User: The target is a DUF6221 family protein from Actinomycetes.

Target: MELVDFLRARLDEDEQVARAVEDRSAPWDGQWVADGNDAARTHNGHVLFYGHNWPLKAGLVDHIVRHDPARVLREVEAKRATLEWHQDAADEMEQAKLDLDNEAYQAARLERRLLGRAIRRDAAVYAGHPDYDASWKP

Starting minibinder: RRKRLGPDATREEIIEEIIEVIEDREEFLDKVARDPDEFDPDEIPDVVEFARKQISEALKLLAAL

Predicted structure:
Amino acid sequence: MELVDFLRARLDEDEQVARAVEDRSAPWDGQWVADGNDAARTHNGHVLFYGHNWPLKAGLVDHIVRHDPARVLREVEAKRATLEWHQDAADEMEQAKLDLDNEAYQAARLERRLLGRAIRRDAAVYAGHPDYDASWKP
Amino acid sequence: RRKRLGPDATREEIIEEIIEVIEDREEFLDKVARDPDEFDPDEIPDVVEFARKQISEALKLLAAL
Repeated sequence: MELVDFLRARLDEDEQVARAVEDRSAPWDGQWVADGNDAARTHNGHVLFYGHNWPLKAGLVDHIVRHDPARVLREVEAKRATLEWHQDAADEMEQAKLDLDNEAYQAARLERRLLGRAIRRDAAVYAGHPDYDASWKP
Repeated sequence: RRKRLGPDATREEIIEEIIEVIEDREEFLDKVARDPDEFDPDEIPDVVEFARKQISEALKLLAAL
């Protein structure tokens, strides 16, 4: 499995999970807020969960709402933009070869290489995945 | 650096420019062969292929003169 294919698959999985919350009926969305230390709500007030008969661990609710589906989707889009720019650089390399344009080729090759380093860093977030290849480490 | 030929370039000036391109690309291929560690190993096949294509096209132009 290639590095780019691995990262794209992980981002698709993260998106699928995040959107499953938003694809439910109208009152549920991916923007969450804490309701004290023991409950979370959607930003429009619908209860997501609450502690059952005793207080939840301190900080648990805050962590959960800080990493809500809306934030996950923004993080996914940012990493996809890097993947898109990497592909654009590769396309520029191919066009430069058709044009026999060495300067354009070398510039696009350098850009693709630098974006490849950024992709290695993004993929390292998923280093615990069984398909992660240790040779990709930044 | 390489000069850009004008529309009135002589045949000999055109030949010299083509030879300079060939020599530059041959020198590049020699550098890749002698010091591959200066290059990303994933990029080496592509940069070698492109340099060889540039030489091949330059040789065709030279033969057509």

All structures and binding effects are predictions from modelled interfaces, not measurements.

What does mutating the binder's arginine 4 to lysine do?

Expert: Predicted binding is about the same, so the start remains the working design. This loop position stays positive, and neither version docks convincingly.

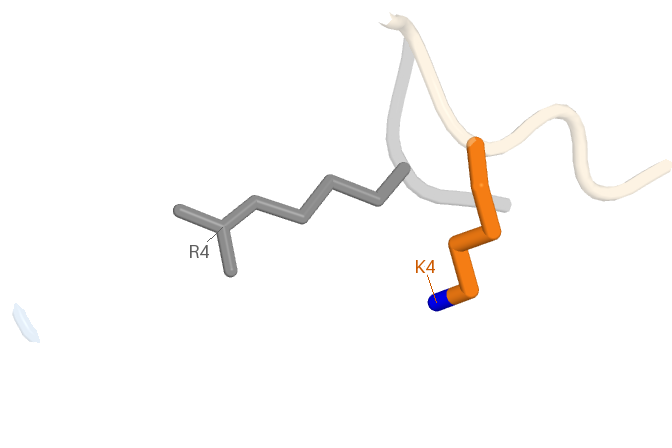
Arginine 4 to lysine, with old side chains gray, new ones orange and target residues, when near enough to draw, blue. In every panel, a dashed line is a polar contact in that particular model; only those that persist from model to model count as bonds in the text.

User: What about arginine 25 to glutamate, alanine 58 to leucine and leucine 65 to alanine?

Expert: The mutant ranks lower and is dropped. The mutations lie in the first helix, second helix and tail, respectively. Neither design is reliably placed, so contacts cannot explain the loss.

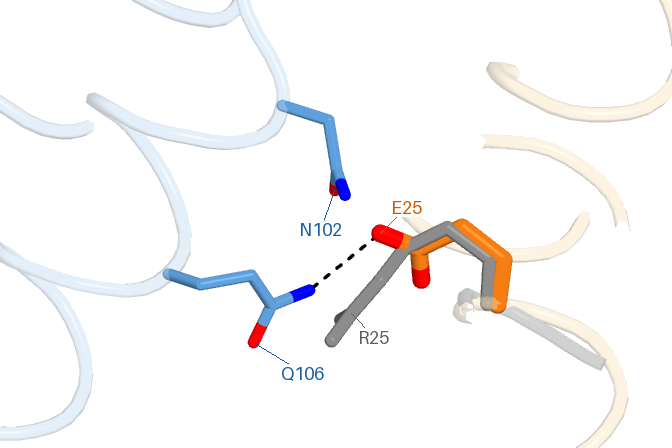
Arginine 25 to glutamate near target Asn102 and Gln106, with the old binder overlaid on the new pose.

User: Phenylalanine 28 to tyrosine, aspartate 40 to glutamate and aspartate 42 to tyrosine?

Expert: Predicted binding is far stronger, and this becomes the working design. A defined interface appears: Tyr28, in the first helix, hydrogen-bonds to target Gln106, while loop residue Glu40 lies against target Arg113 and forms a salt bridge with Arg117. Tyr42, in the second helix, grazes target Arg112 and Arg113. Glutamate's extra reach may help, but the mutations share the credit.

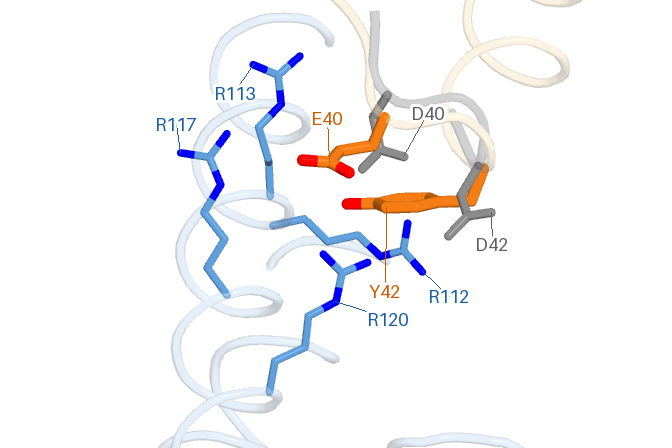
Aspartate 40 to glutamate and aspartate 42 to tyrosine, with target Arg112, Arg113, Arg117 and Arg120.

User: Arginine 25 to valine, glutamate 40 to aspartate and lysine 53 to valine?

Expert: This ranks far lower, with no dependable placement. Valine side chains cannot make Arg25's hydrogen bond to target Asn102, or second-helix Lys53's to the backbone of target Lys97. Aspartate may also be too short to reach target Arg117.

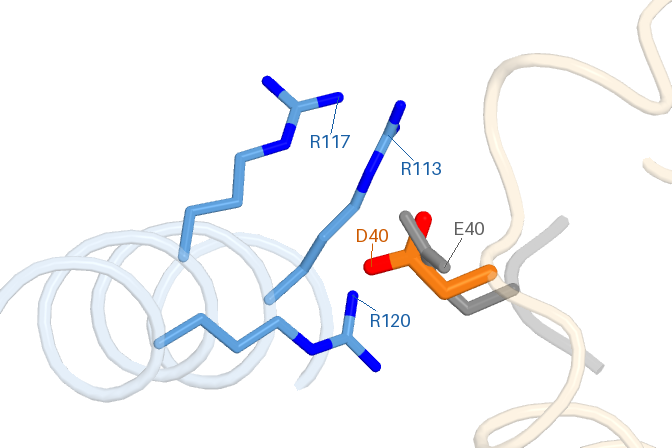
Glutamate 40 to aspartate, with target Arg113, Arg117 and Arg120.

User: Glutamate 38 to threonine?

Expert: It is predicted to strengthen binding and is kept. Either loop residue hydrogen-bonds through its backbone to target Arg113, so the contacts leave the gain unexplained.

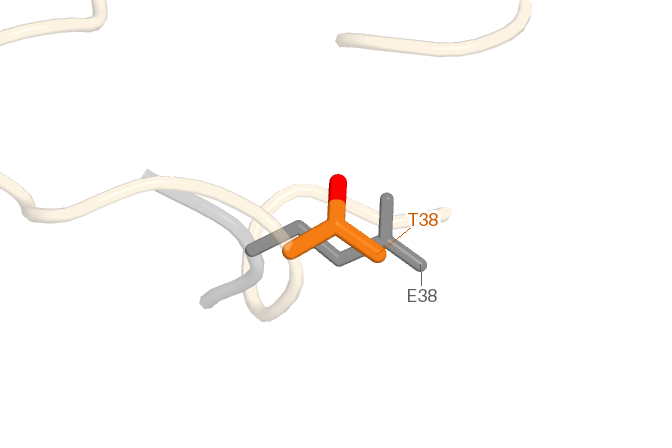
Glutamate 38 to threonine on the binder.

User: How about arginine 25 to valine, glutamate 40 to histidine and lysine 53 to arginine?

Expert: Predicted binding is much weaker. The binder sits differently, and positions 25 and 40 lose their hold on target Asn102, Arg113 and Arg117. Arg53 rests against target Asn102, whereas lysine met Lys97 and Leu100.

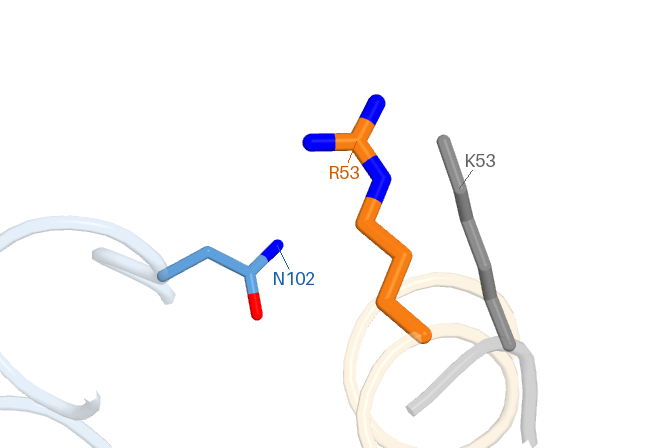
Lysine 53 to arginine near target Asn102, with the old binder overlaid on the new pose.

User: And arginine 4 to lysine on the current working design?

Expert: The ranking is essentially unchanged, and Arg4 stays. Neither residue makes lasting contact with the target.

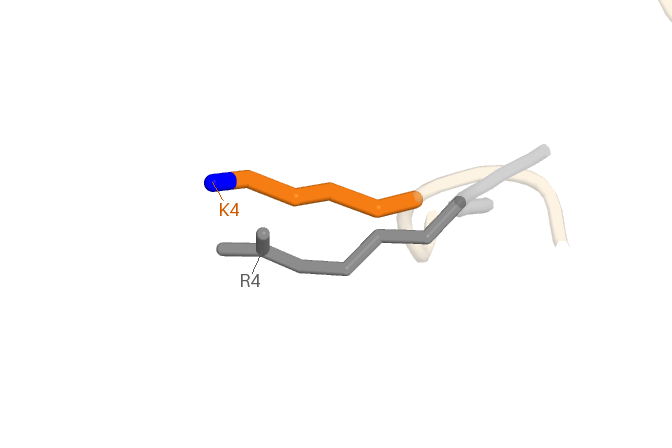
Arginine 4 to lysine, with no target residue nearby.

User: Valine 47 to aspartate?

Expert: This is predicted to weaken binding greatly. Val47, in the second helix, nestles against target Tyr105 and Arg109, and its backbone hydrogen-bonds to Tyr105. With aspartate, docking becomes uncertain, probably because burying a charge is costly even beside an arginine.

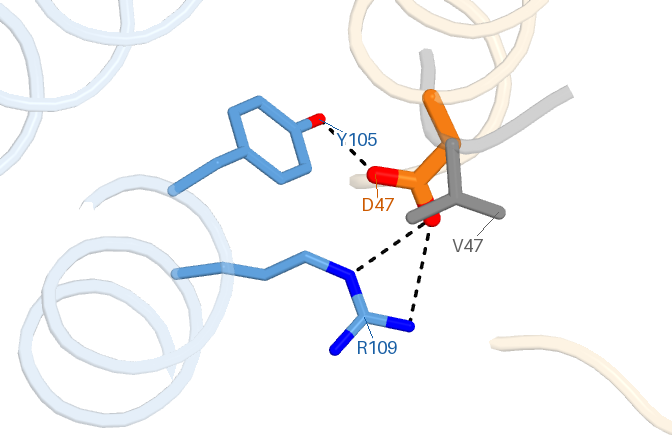
Valine 47 to aspartate, with target Tyr105 and Arg109.

User: Phenylalanine 39 to tryptophan, glutamate 40 to threonine and aspartate 46 to isoleucine?

Expert: The mutant ranks far lower and has no clear pose. Loop residue Phe39 normally leans on target Arg109. Asp46, in the second helix, pairs with target Lys97 and hydrogen-bonds to Tyr105, though it lies near the like-charged Glu94. Losing the salt bridges of Glu40 and Asp46 plausibly outweighs any relief from that repulsion.

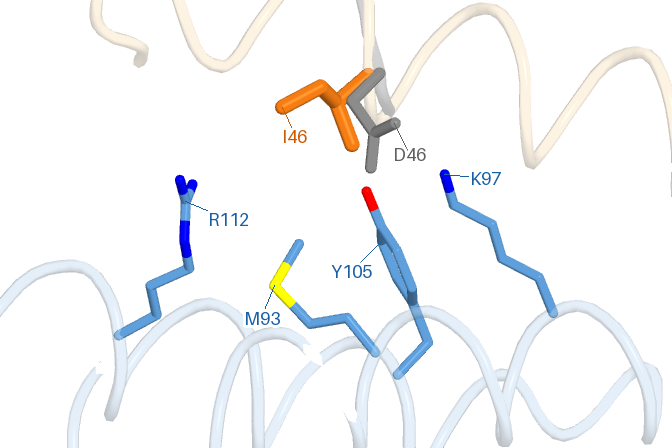
Aspartate 46 to isoleucine, overlaid on the earlier pose, with target Met93, Lys97, Tyr105 and Arg112.

User: Phenylalanine 39 to valine, valine 47 to threonine and glutamate 57 to lysine?

Expert: Together they are predicted to weaken binding sharply, leaving no reliable pose. They remove the ring beside target Arg109, add a hydroxyl by target Tyr105 and reverse the charge where the second helix's Glu57 meets target Leu100. Any of these could contribute.

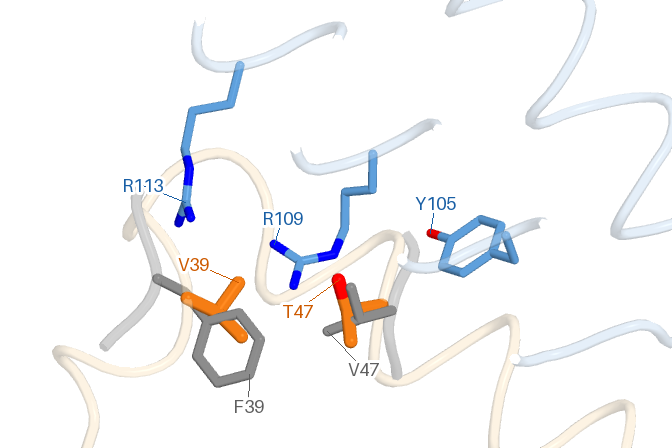
Valine 47 to threonine and phenylalanine 39 to valine, with target Tyr105, Arg109 and Arg113.

User: What of glutamate 43 to glutamine, aspartate 46 to tyrosine and phenylalanine 50 to glutamate?

Expert: Predicted binding is far weaker, and the placement is unclear. In the working design's second helix, Glu43 forms salt bridges with target Arg109 and Arg113, while Phe50 sits among target Lys97, Leu100, Asp101, Asn102 and Tyr105. Neutralizing Glu43 and Asp46 and replacing that ring with a charge probably undermines both charge pairing and packing.

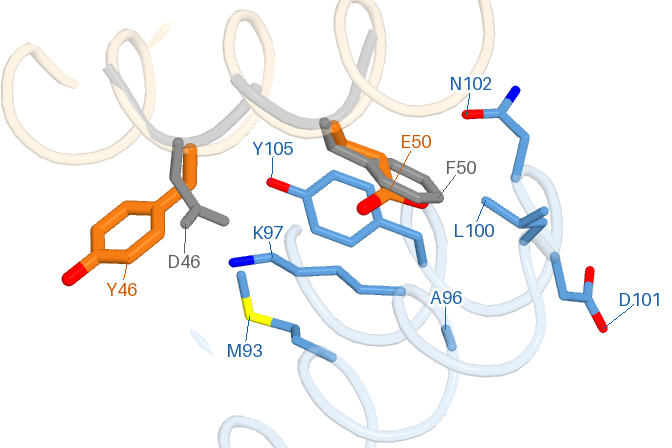
Phenylalanine 50 to glutamate and aspartate 46 to tyrosine, overlaid on the earlier pose, near target Lys97, Leu100 and Tyr105.

User: Tyrosine 42 to phenylalanine?

Expert: It ranks lower, so Tyr42 stays. Tyrosine brushes target Arg112, Arg113 and Arg120, and phenylalanine loses the touch on Arg113. The hydroxyl may suit these polar surroundings, though such light contacts are thin evidence.

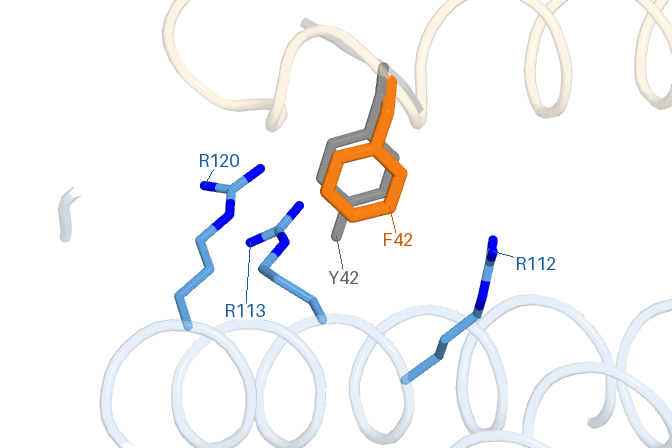
Tyrosine 42 to phenylalanine, with target Arg112, Arg113 and Arg120.

User: Threonine 38 to glutamine, glutamate 40 to proline and phenylalanine 50 to tryptophan?

Expert: Much weaker binding is predicted, without a convincing fit. Proline cannot pair with target Arg117 and may distort the loop that meets target Arg113. Tryptophan may crowd Phe50's site, but the effects cannot be separated.

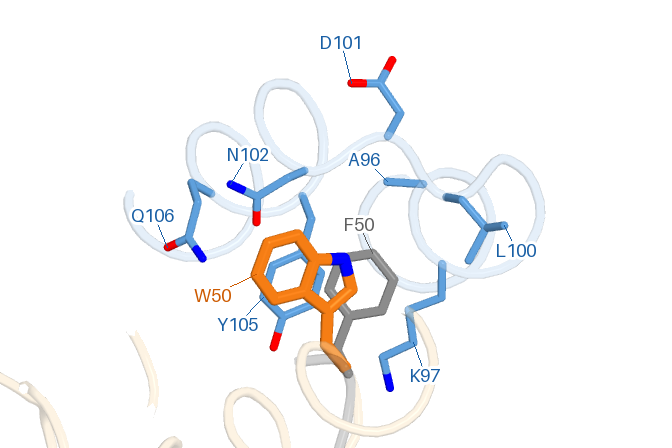
Phenylalanine 50 to tryptophan, overlaid on the earlier pose, near target Lys97, Leu100 and Tyr105.

User: Tyrosine 42 to serine, valine 47 to leucine and phenylalanine 50 to tyrosine?

Expert: This mutant ranks far lower and no longer docks reliably. The packing around target Tyr105 may not tolerate larger residues at 47 and 50, although losing Tyr42's ring could also matter.

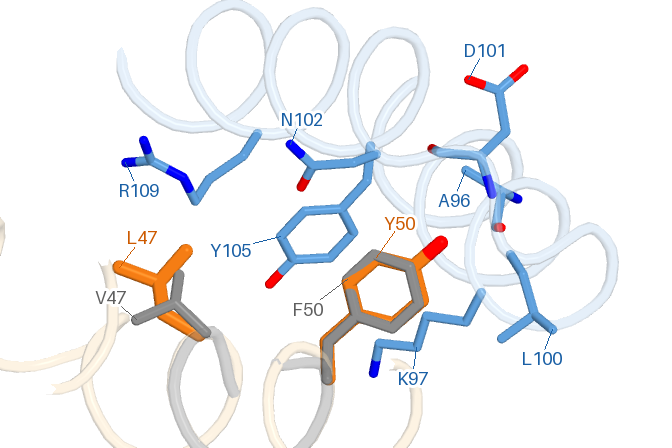
Phenylalanine 50 to tyrosine and valine 47 to leucine, overlaid on the earlier pose, near target Leu100, Tyr105 and Arg109.

User: Glutamate 40 to arginine?

Expert: Predicted binding weakens greatly, and the pose becomes doubtful. A positive side chain facing target Arg113 and Arg117 likely turns attraction into repulsion.

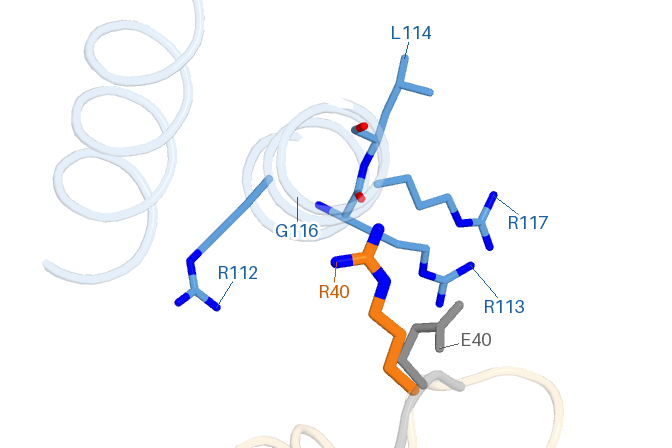
Glutamate 40 to arginine, overlaid on the earlier pose, near target Arg113 and Arg117.

User: Glutamate 43 to alanine?

Expert: It ranks far lower, with no settled placement. Alanine gives up the packing against target Arg109 and the salt bridges to Arg109 and Arg113, so the result suggests that Glu43 is an anchor.

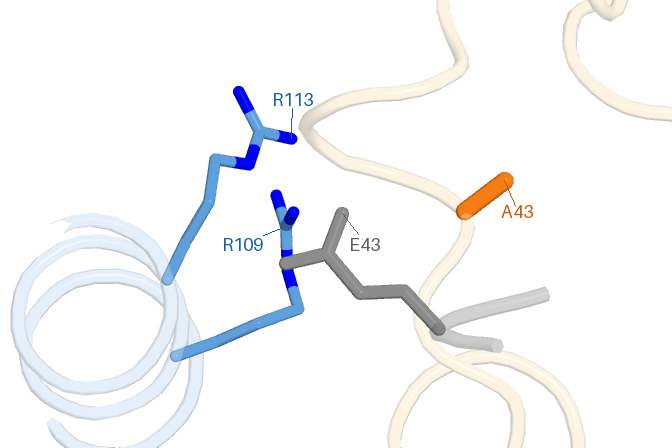
Glutamate 43 to alanine, overlaid on the earlier pose, with target Arg109 and Arg113.

User: Phenylalanine 39 to aspartate?

Expert: The mutation is predicted to weaken binding severely, and docking is unreliable. An acid could in principle pair with target Arg109, but this spot seems to need a broad ring for the arginine to lie against.

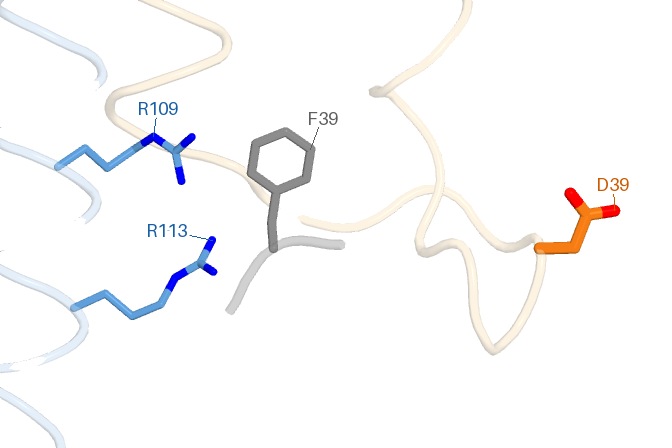
Phenylalanine 39 to aspartate, overlaid on the earlier pose, with target Arg109 and Arg113.

User: Glutamine 54 to leucine?

Expert: Predicted binding is stronger, and the mutation is kept. Gln54, in the second helix, only skims target Leu100 and Asn102, whereas leucine packs against both, probably extending the nonpolar patch around the binder's Phe50.

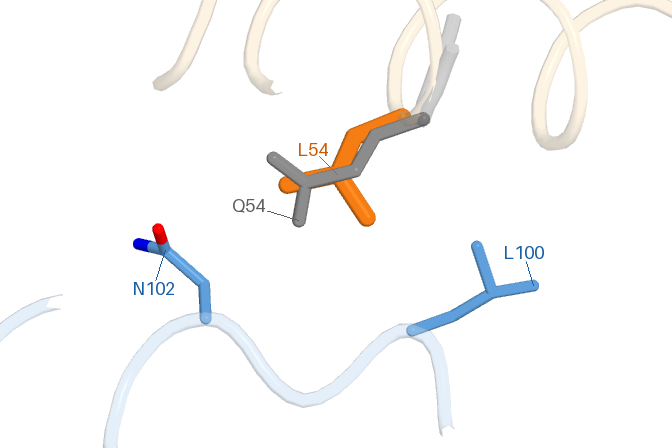
Glutamine 54 to leucine, with target Leu100 and Asn102.

User: Which design ranks highest, and what does this target want?

Expert: The best carries Tyr28, Thr38, Glu40, Tyr42 and Leu54. It ranks far above the start and has a confidently predicted interface.

Final sequence: RRKRLGPDATREEIIEEIIEVIEDREEYLDKVARDPDTFEPYEIPDVVEFARKLISEALKLLAAL

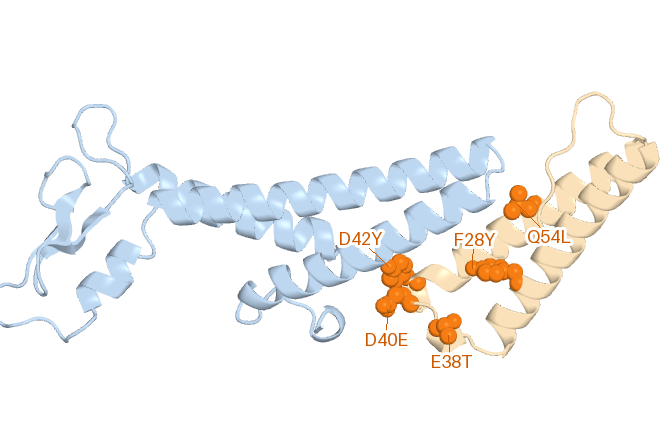
The final complex, with the target pale blue, the binder pale orange and the changed side chains as orange spheres.

The predictions favor glutamates at binder positions 40 and 43, facing target Arg109, Arg113 and Arg117. They also favor nonpolar packing: Phe39 against target Arg109, compact Val47 against Tyr105 and Arg109, and Phe50 and Leu54 around Leu100 and Asn102. Threonine is preferred to glutamate at 38, and tyrosine to phenylalanine at 42.

The binder's Arg25 and Asp46 add polar contacts, and Lys53 and Glu57 rest on target Leu100. Like Phe50 and Tyr28, these change only alongside other residues, so their individual worth is uncertain.

The predictions disfavor a positive charge at 40, trimming Glu43 to alanine, and, more tentatively, enlarging 47 and 50. They also disfavor aspartate at 39 or 47: even on this arginine-rich surface, an acid appears to be a poor substitute for a well-packed nonpolar side chain.